The target is the retrovirus-related Pol polyprotein from transposon TNT 1-94, from Endopterygota. Its site combines helices rich in nonpolar side chains with an exposed strand edge, bordered by charged residues.

Target sequence: MEESKEVATPMEINLNLKNESDTCFEAPYQNLIGGLMYLSVLTRPDISYPVSYLSQFNTCYSETHWKHVKRILKYLKGTKEYGIRFVKDDNYMRGYVDASWGSNFNDRKSYTGFCFCFSNGPIVWESRKQNTVALSSTEAEYIAISEATREAIFLKNLLYEILSIDECIVLYNDNMGAQKLATNPLLNKRTKHIDIRYHFVTEAVNKNLIELKYLDTTNMPADMLTKSLSPNKHNKFLEELGLVNVV

The starting design is a 64-residue minibinder with three helices and one strand: MFTLEKLRKRIKKWLKHILKVDEDSEFVLPLNSEEVIDKFVEIFEGDEPMDEEELEELMKKLLR

The predicted pose of the binder on its target:
Amino acid sequence: MEESKEVATPMEINLNLKNESDTCFEAPYQNLIGGLMYLSVLTRPDISYPVSYLSQFNTCYSETHWKHVKRILKYLKGTKEYGIRFVKDDNYMRGYVDASWGSNFNDRKSYTGFCFCFSNGPIVWESRKQNTVALSSTEAEYIAISEATREAIFLKNLLYEILSIDECIVLYNDNMGAQKLATNPLLNKRTKHIDIRYHFVTEAVNKNLIELKYLDTTNMPADMLTKSLSPNKHNKFLEELGLVNVV
Amino acid sequence: MFTLEKLRKRIKKWLKHILKVDEDSEFVLPLNSEEVIDKFVEIFEGDEPMDEEELEELMKKLLR
């Protein structure tokens, strides 16, 4: 019933949808999700998590799911004048990474979210359901850090190609346990199922390709890529990422 | 339709654009034209059945 009102966020907080198998409802669900995914990847980090979350229902949606996908359209309509504000600075790439442990109740998989900013504006971002079930928040965060590290290495090589910049990329995360695993030659009895990722991340740190730094959870803009946020928190991170109304 | 190659090209394009801007200045890169977003919304909320060819043509414009 609130379809005529402007929406401040692309997704309601605490939304928990289930697979629907017995429905006669038909809509161009996959086409809309495909178009939204395209927008999310190219220009709209703020809808990336909602689109990724709703895409899991491409073959098992209902009218309820369709209404939540249509909410993203209402959000886009209200934010069509948005742009990314860049502030020319010292030419350093900064990354933010977060994981939402076990947040997908259908399969208990975690979400990875990362965003890389240059000149204070986002240039690369992703929201993605992890392929495996993480056994702790620390493991979920470490998996997310490994995925962001792969992207950071790509961006580092790209910056060198274009700008002759050969600087370490700082990657912020909010999990001290994952940071300790990544920076210490630690004896870890649970390393077998993350062993390749452990070595990949620690090698990247040792080669000075990335630097891991702690950032408090309340200031982590990558939260927008792993979970739905209240309107106030959503707007805080939009502003921090430079997503502004150009009019 | 969408490929990782196109994303890499967009990233390069944005980085090169940022580097052409004067030192100490700020600028805003518009994310989408209002016309494109209005048309995208109309394709799914309009009175006509969804047109896949029209959607694909619109998505190509977003690479601009």

Every structure here is predicted, and every effect reflects a computed assessment of the interface rather than a measurement. Each variant is made from, and compared with, the best design so far, called the template.

## Variant 1: P30M and F40R

Q: Binder P30, on the strand, grazes target Y82 and G83, while F40 in helix 2 nestles against target L32, G35, L36, L39 and L73. How do P30M and F40R affect complex formation?

A: It is predicted to be strongly disfavoured, with no reliable pose. Putting a charge among leucines is the likely problem, though P30M may contribute.

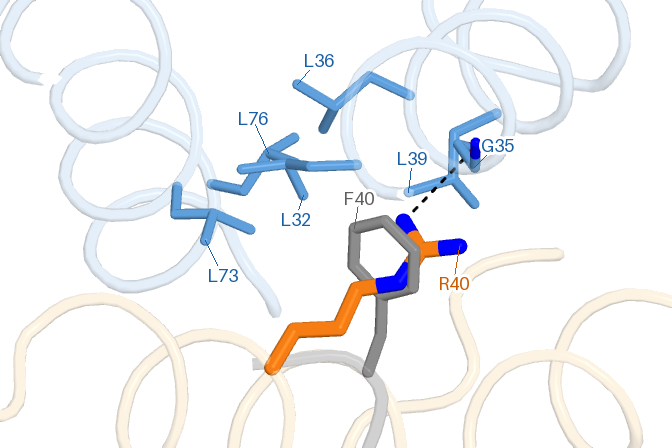
F40R near target L32, L36, L39 and L73, with the old side chain gray, the new one orange and target residues blue. Here and below, any dashes link polar atoms that lie close in one sampled model; the description keeps to bonds found in a majority of the models.

## Variant 2: L31I

Q: Binder loop residue L31 touches target T43, Y82, G83 and I84, and shares a backbone hydrogen bond with Y82. Does L31I damage binding?

A: No, predicted binding is stable, and the template stays. Isoleucine loses Y82 but keeps the other neighbours and hydrogen-bonds to T43 through its backbone, apparently an even trade.

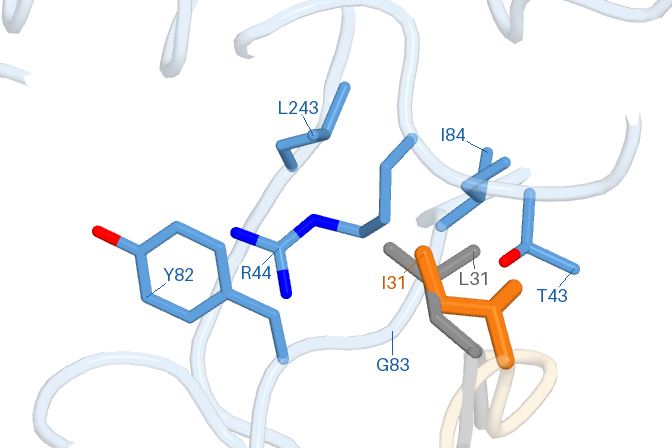
L31I near target T43, Y82, G83 and I84.

## Variant 3: F27V

Q: On the binder's strand, F27 meets target F86 through both backbone pairing and side-chain packing. With F27V, is binding tighter, looser or the same?

A: Looser, the prediction says. Both interactions survive, but the smaller valine probably covers F86 less fully than an aromatic ring does.

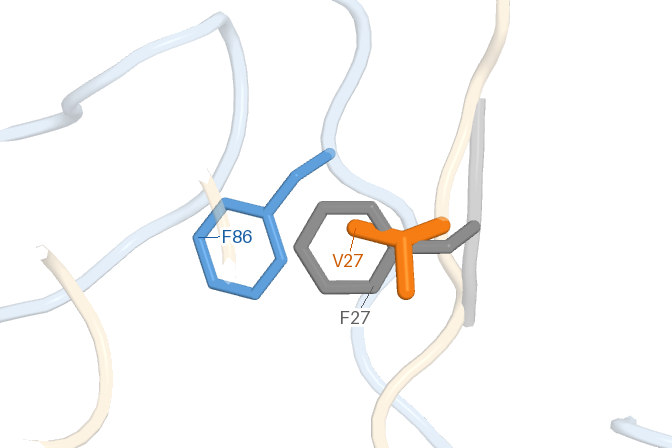
F27V beside target F86.

## Variant 4: K6L

Q: Binder K6, in helix 1, makes no consistent contact with the target. What does K6L do to complex formation?

A: It is predicted to be favoured, and K6L joins the template. Leucine makes no consistent contact either, so the contacts don't explain the gain. It may stabilize the binder's own helix.

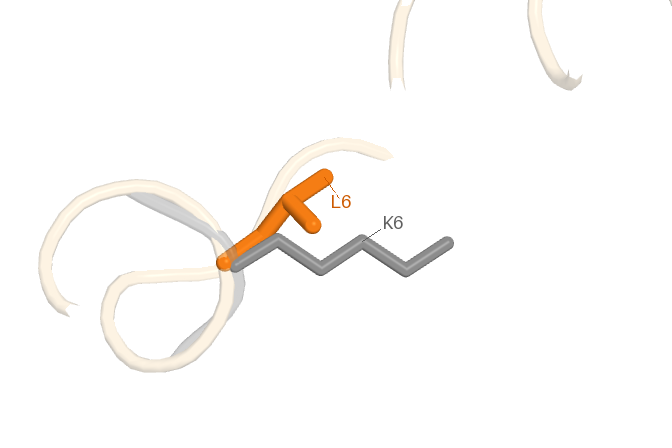
K6L, with no target residue close enough to draw.

## Variant 5: R10F

Q: Binder R10, in helix 1, hydrogen-bonds to the backbone of target V41, L42 and I123 and lies against W125. Does R10F harm binding?

A: It does; predicted binding suffers badly, and the binder cannot be placed with confidence. Arginine can donate hydrogen bonds to several backbone carbonyls at once, and a phenyl ring to none, which likely explains the loss.

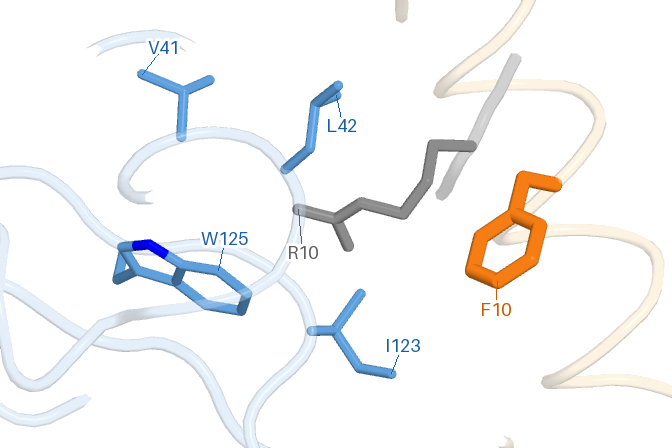
R10F laid onto the earlier design's pose, near target V41, L42, I123 and W125.

## Variant 6: L15M

Q: Binder L15, in helix 1, rests on target F118, I123 and L159. Does L15M tighten binding, loosen it or leave it alone?

A: Modelled binding is about the same, so leucine stays. Methionine keeps those partners and adds target L158 and I162, suggesting that this oily patch accepts either nonpolar shape.

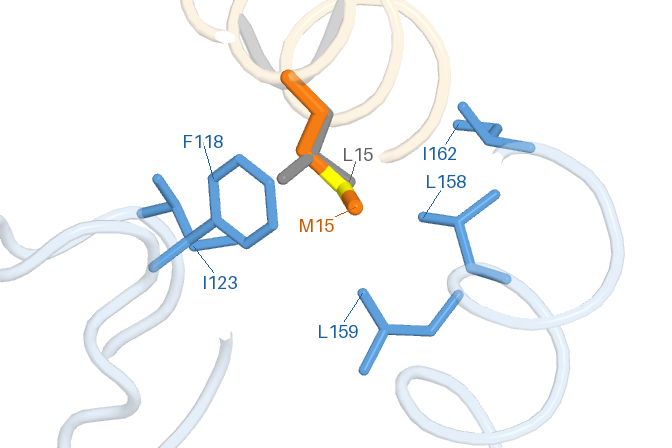
L15M among target F118, I123, L158, L159 and I162.

## Variant 7: R10I and V28D

Q: Binder R10 bonds to the backbone of target V41, L42 and I123, and strand residue V28 touches target G83, R85, V244 and V246. How does the complex fare with R10I and V28D?

A: Its formation is predicted to be heavily disfavoured, and no dependable pose emerges. Losing arginine's hydrogen bonds is again a plausible cause, although aspartate beside two target valines could add to the cost.

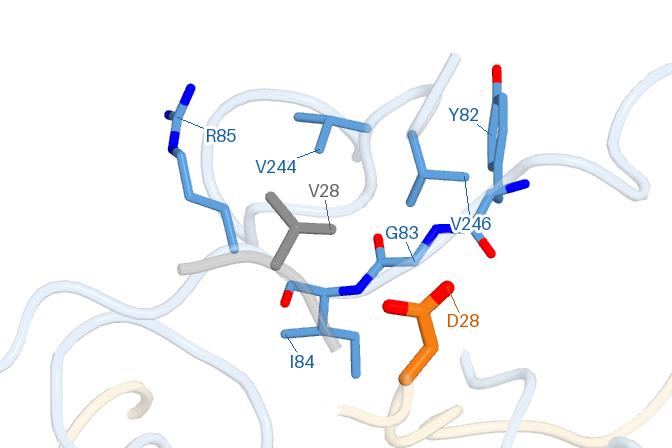
V28D laid onto the earlier design's pose, near target G83, R85, V244 and V246.

## Variant 8: V28K and E45D

Q: Binder V28 sits against target G83, R85, V244 and V246, while E45 in helix 2 touches target K70 and L73. Do V28K and E45D damage binding?

A: They don't; computed binding holds steady, and neither is kept. Lysine retains R85 and V246, probably using its long hydrocarbon stem, and aspartate forms a salt bridge with K70. Gains and losses may cancel.

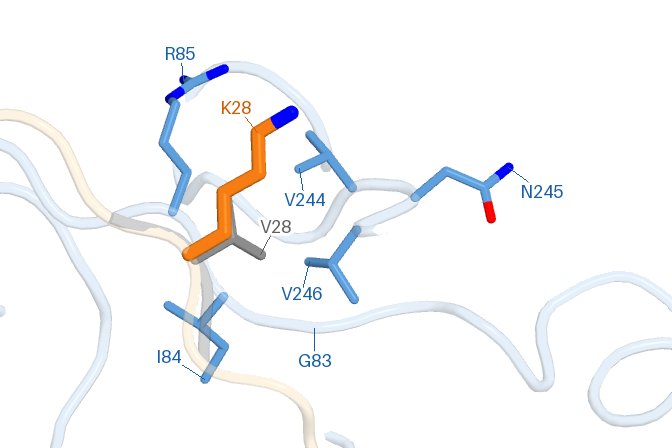
V28K near target G83, R85, V244 and V246.

## Variant 9: F40A

Q: In the template, binder F40 contacts target L32, G35, L36, L39, L73 and L76. What is the verdict on F40A: tighter, looser or the same?

A: Binding is predicted to be looser. Alanine only brushes L73, presumably leaving a gap where the ring filled a leucine-lined hollow.

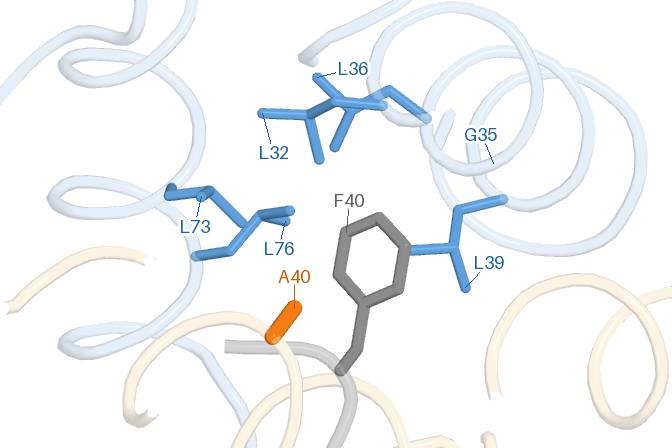
F40A among target L32, G35, L36, L39, L73 and L76.

## Variant 10: F44I

Q: Binder F44, a helical turn beyond F40, leans on target P28, N31 and L32. How does F44I change complex formation?

A: It is predicted to be essentially unaffected, and the template stands. Isoleucine keeps L32 and trades the others for target W66, K70 and L73, so this ring appears dispensable.

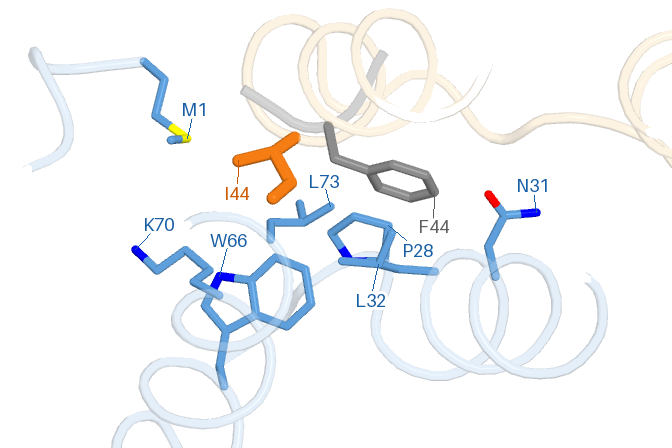
F44I near target P28, N31, L32, W66, K70 and L73.

## Variant 11: L19Y and S33N

Q: Binder L19, in helix 1, touches target L163, while S33 in helix 2 has no regular target partner. Do L19Y and S33N hurt binding?

A: They don't; predicted binding improves greatly, and both enter the template. Tyrosine reaches target I165 as well as L163, and its backbone hydrogen-bonds to K88. Asparagine hydrogen-bonds to target T43 and R44. Broader packing and new polar contacts could each help, but their shares can't be separated.

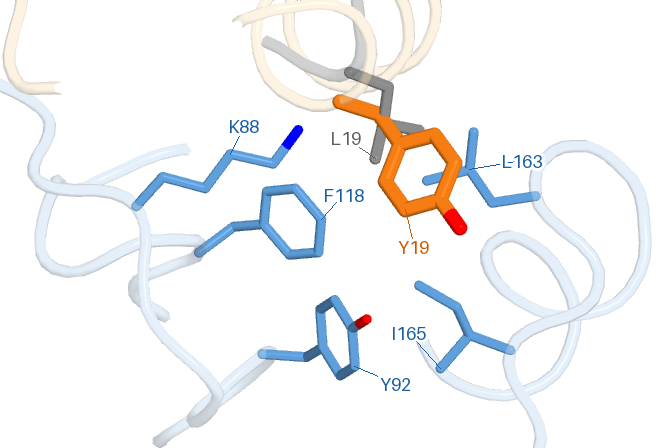
L19Y near target K88, L163 and I165.

## Variant 12: I18R

Q: Binder I18, in helix 1, presses against target F86 and F118. Is binding tighter, looser or unchanged with I18R?

A: Far looser, by prediction. Arginine leaves both rings and hydrogen-bonds to target N91, which seems poor compensation for the lost hydrophobic packing.

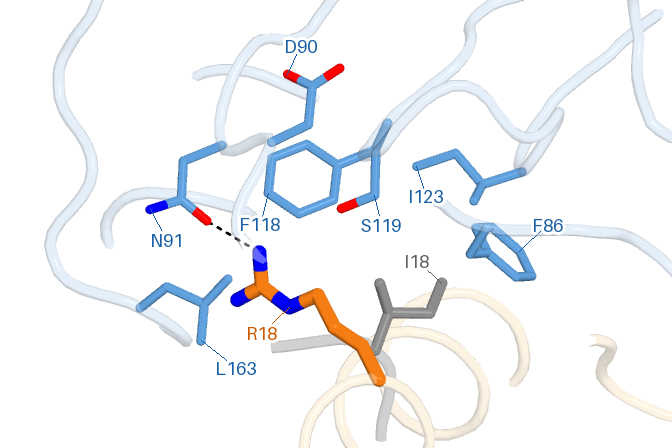
I18R near target F86, N91 and F118.

## Variant 13: E34A

Q: Binder E34, in helix 2, touches target K80 and the similarly charged E81. What does E34A mean for complex formation?

A: Little change is predicted, and the swap is not kept. Alanine still touches K80 and removes the pairing of negative charges, so that repulsion probably costs little.

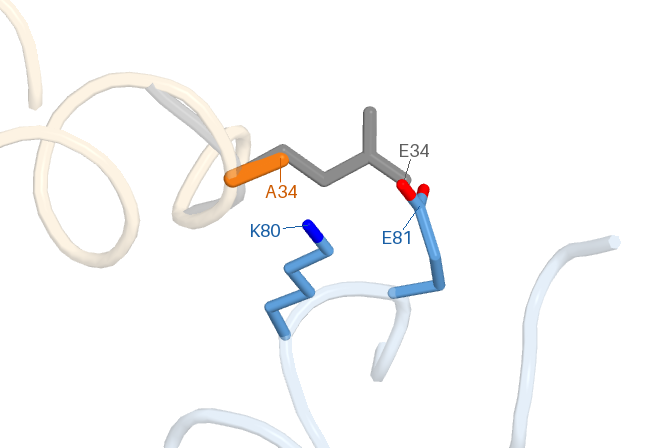
E34A beside target K80 and E81.

## Variant 14: E26Y and L63Q

Q: Binder strand residue E26 lies over target R85 and V87, and L63 in helix 3 touches target L42. Do E26Y and L63Q impair binding?

A: They do; modelled binding suffers. Tyrosine keeps the same neighbours, but glutamine loses L42, and binder N33 lets go of target R44. Lost nonpolar contact could be responsible, as could removing a negative charge beside R85.

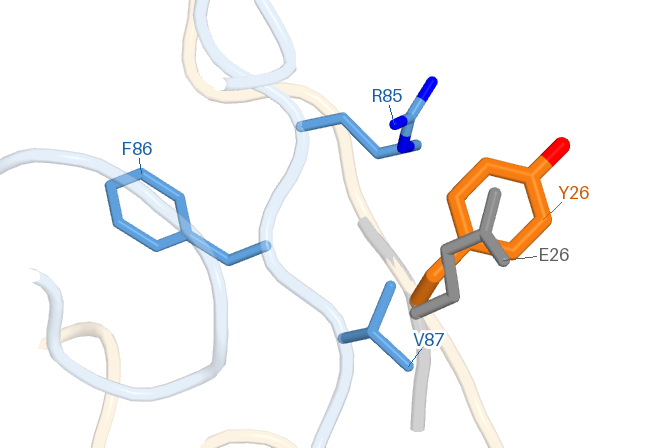
E26Y near target R85, F86 and V87.

## Variant 15: F27R and M50F

Q: Binder F27 pairs with and packs against target F86, while the backbone of binder loop residue M50 hydrogen-bonds to target N31. Do F27R and M50F make binding tighter, looser or neither?

A: It is expected to be much looser. Arginine keeps the backbone pairing but loses the packing, and F50 touches N31 without the hydrogen bond. Given F27V, losing the ring at 27 is the likelier cause, though M50F is never tested alone.

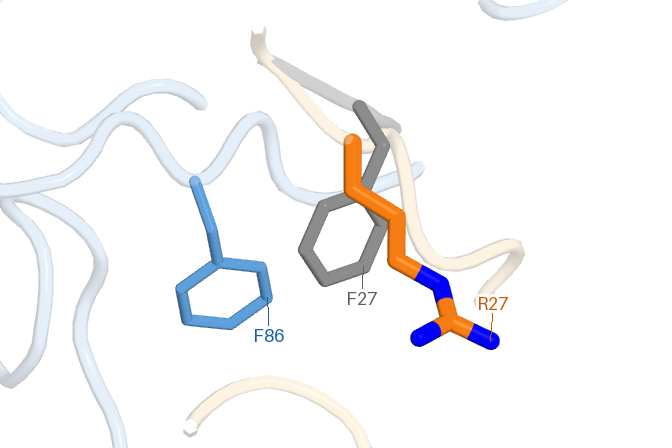
F27R beside target F86.

## Variant 16: K12E

Q: Binder K12, in helix 1, lies along target L158 and I162. How does complex formation respond to K12E?

A: It is predicted to be disfavoured. Glutamate keeps both contacts, so charge may be the issue. Target E161, which forms a salt bridge with K12 in the starting design, could repel it.

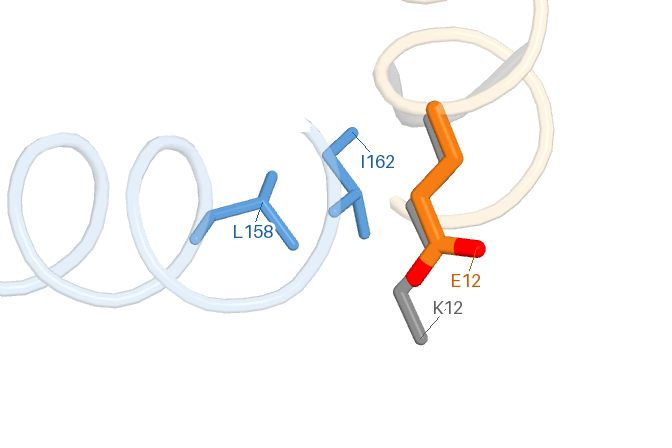
K12E beside target L158 and I162.

## Variant 17: F44A

Q: Binder F44 still rests against target P28, N31 and L32. Does F44A damage binding?

A: No, predicted binding improves, and F44A joins the template. Alanine touches target W66, and binder I37 gains contact with target K77. Since isoleucine here makes little difference, it may take a very small side chain to let helix 2 settle better.

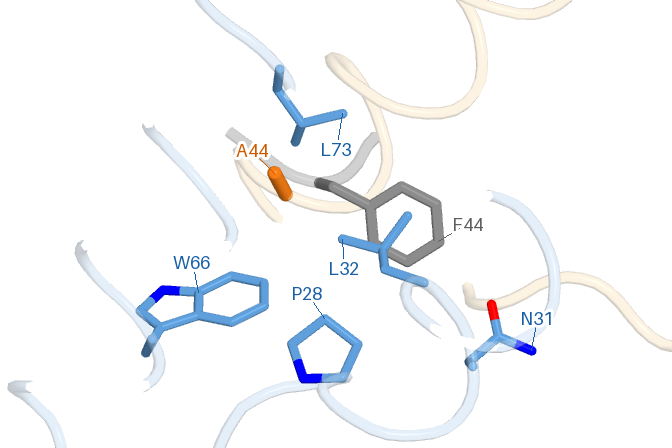
F44A near target P28, N31, L32 and W66.

## Variant 18: L7F and E23K

Q: Binder L7, in helix 1, contacts target V41 and L42, while loop residue E23 skims target K88, D89 and D90. Tighter, looser or the same with L7F and E23K?

A: About the same in the prediction, so neither is adopted. Phenylalanine exchanges L42 for target V124, and lysine forms a salt bridge with D90. Salt bridges on exposed loops often add little, which may be the case here.

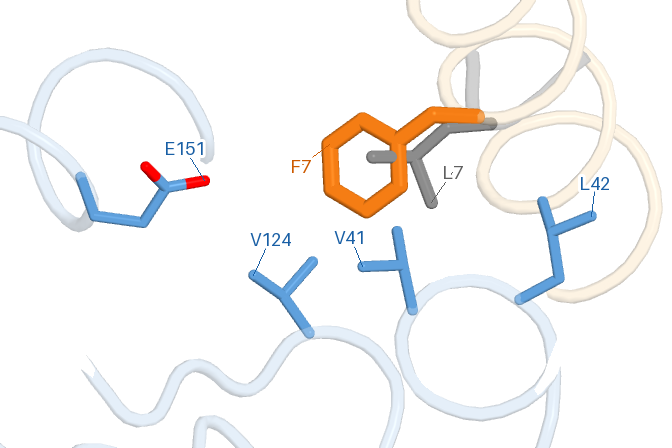
L7F near target V41, L42 and V124.

## The resulting design

The best design carries K6L, L19Y, S33N and F44A, and is predicted to bind far better than the start, with a confidently modelled interface.

Its sequence: MFTLELLRKRIKKWLKHIYKVDEDSEFVLPLNNEEVIDKFVEIAEGDEPMDEEELEELMKKLLR

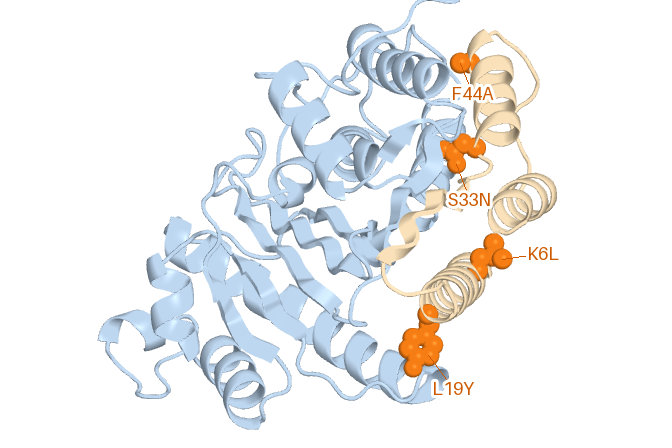
The whole final complex, with the target pale blue, the binder pale orange and side chains that differ from the start as orange spheres.

## What this target wants

In binder helix 1, the predictions favour arginine at 10 to bond with the target's backbone, and nonpolar side chains at 15 and 18 to cover the patch around target F118. The binder's strand pairs with the target along I84 to K88, and does best with phenylalanine at 27 against target F86.

In binder helix 2, they favour a large hydrophobic residue at 40 for the leucine-lined hollow, but a small one at 44. Tyrosine at 19 and asparagine at 33 are favoured as a pair, and leucine at 6 helps without any steady target contact. Binder positions 15 and 31 accept similar nonpolar residues, and 34 tolerates alanine.

The predictions argue against replacing binder R10, shrinking F27 or F40, placing glutamate at 12, or pointing a charged side chain into the hydrophobic patches.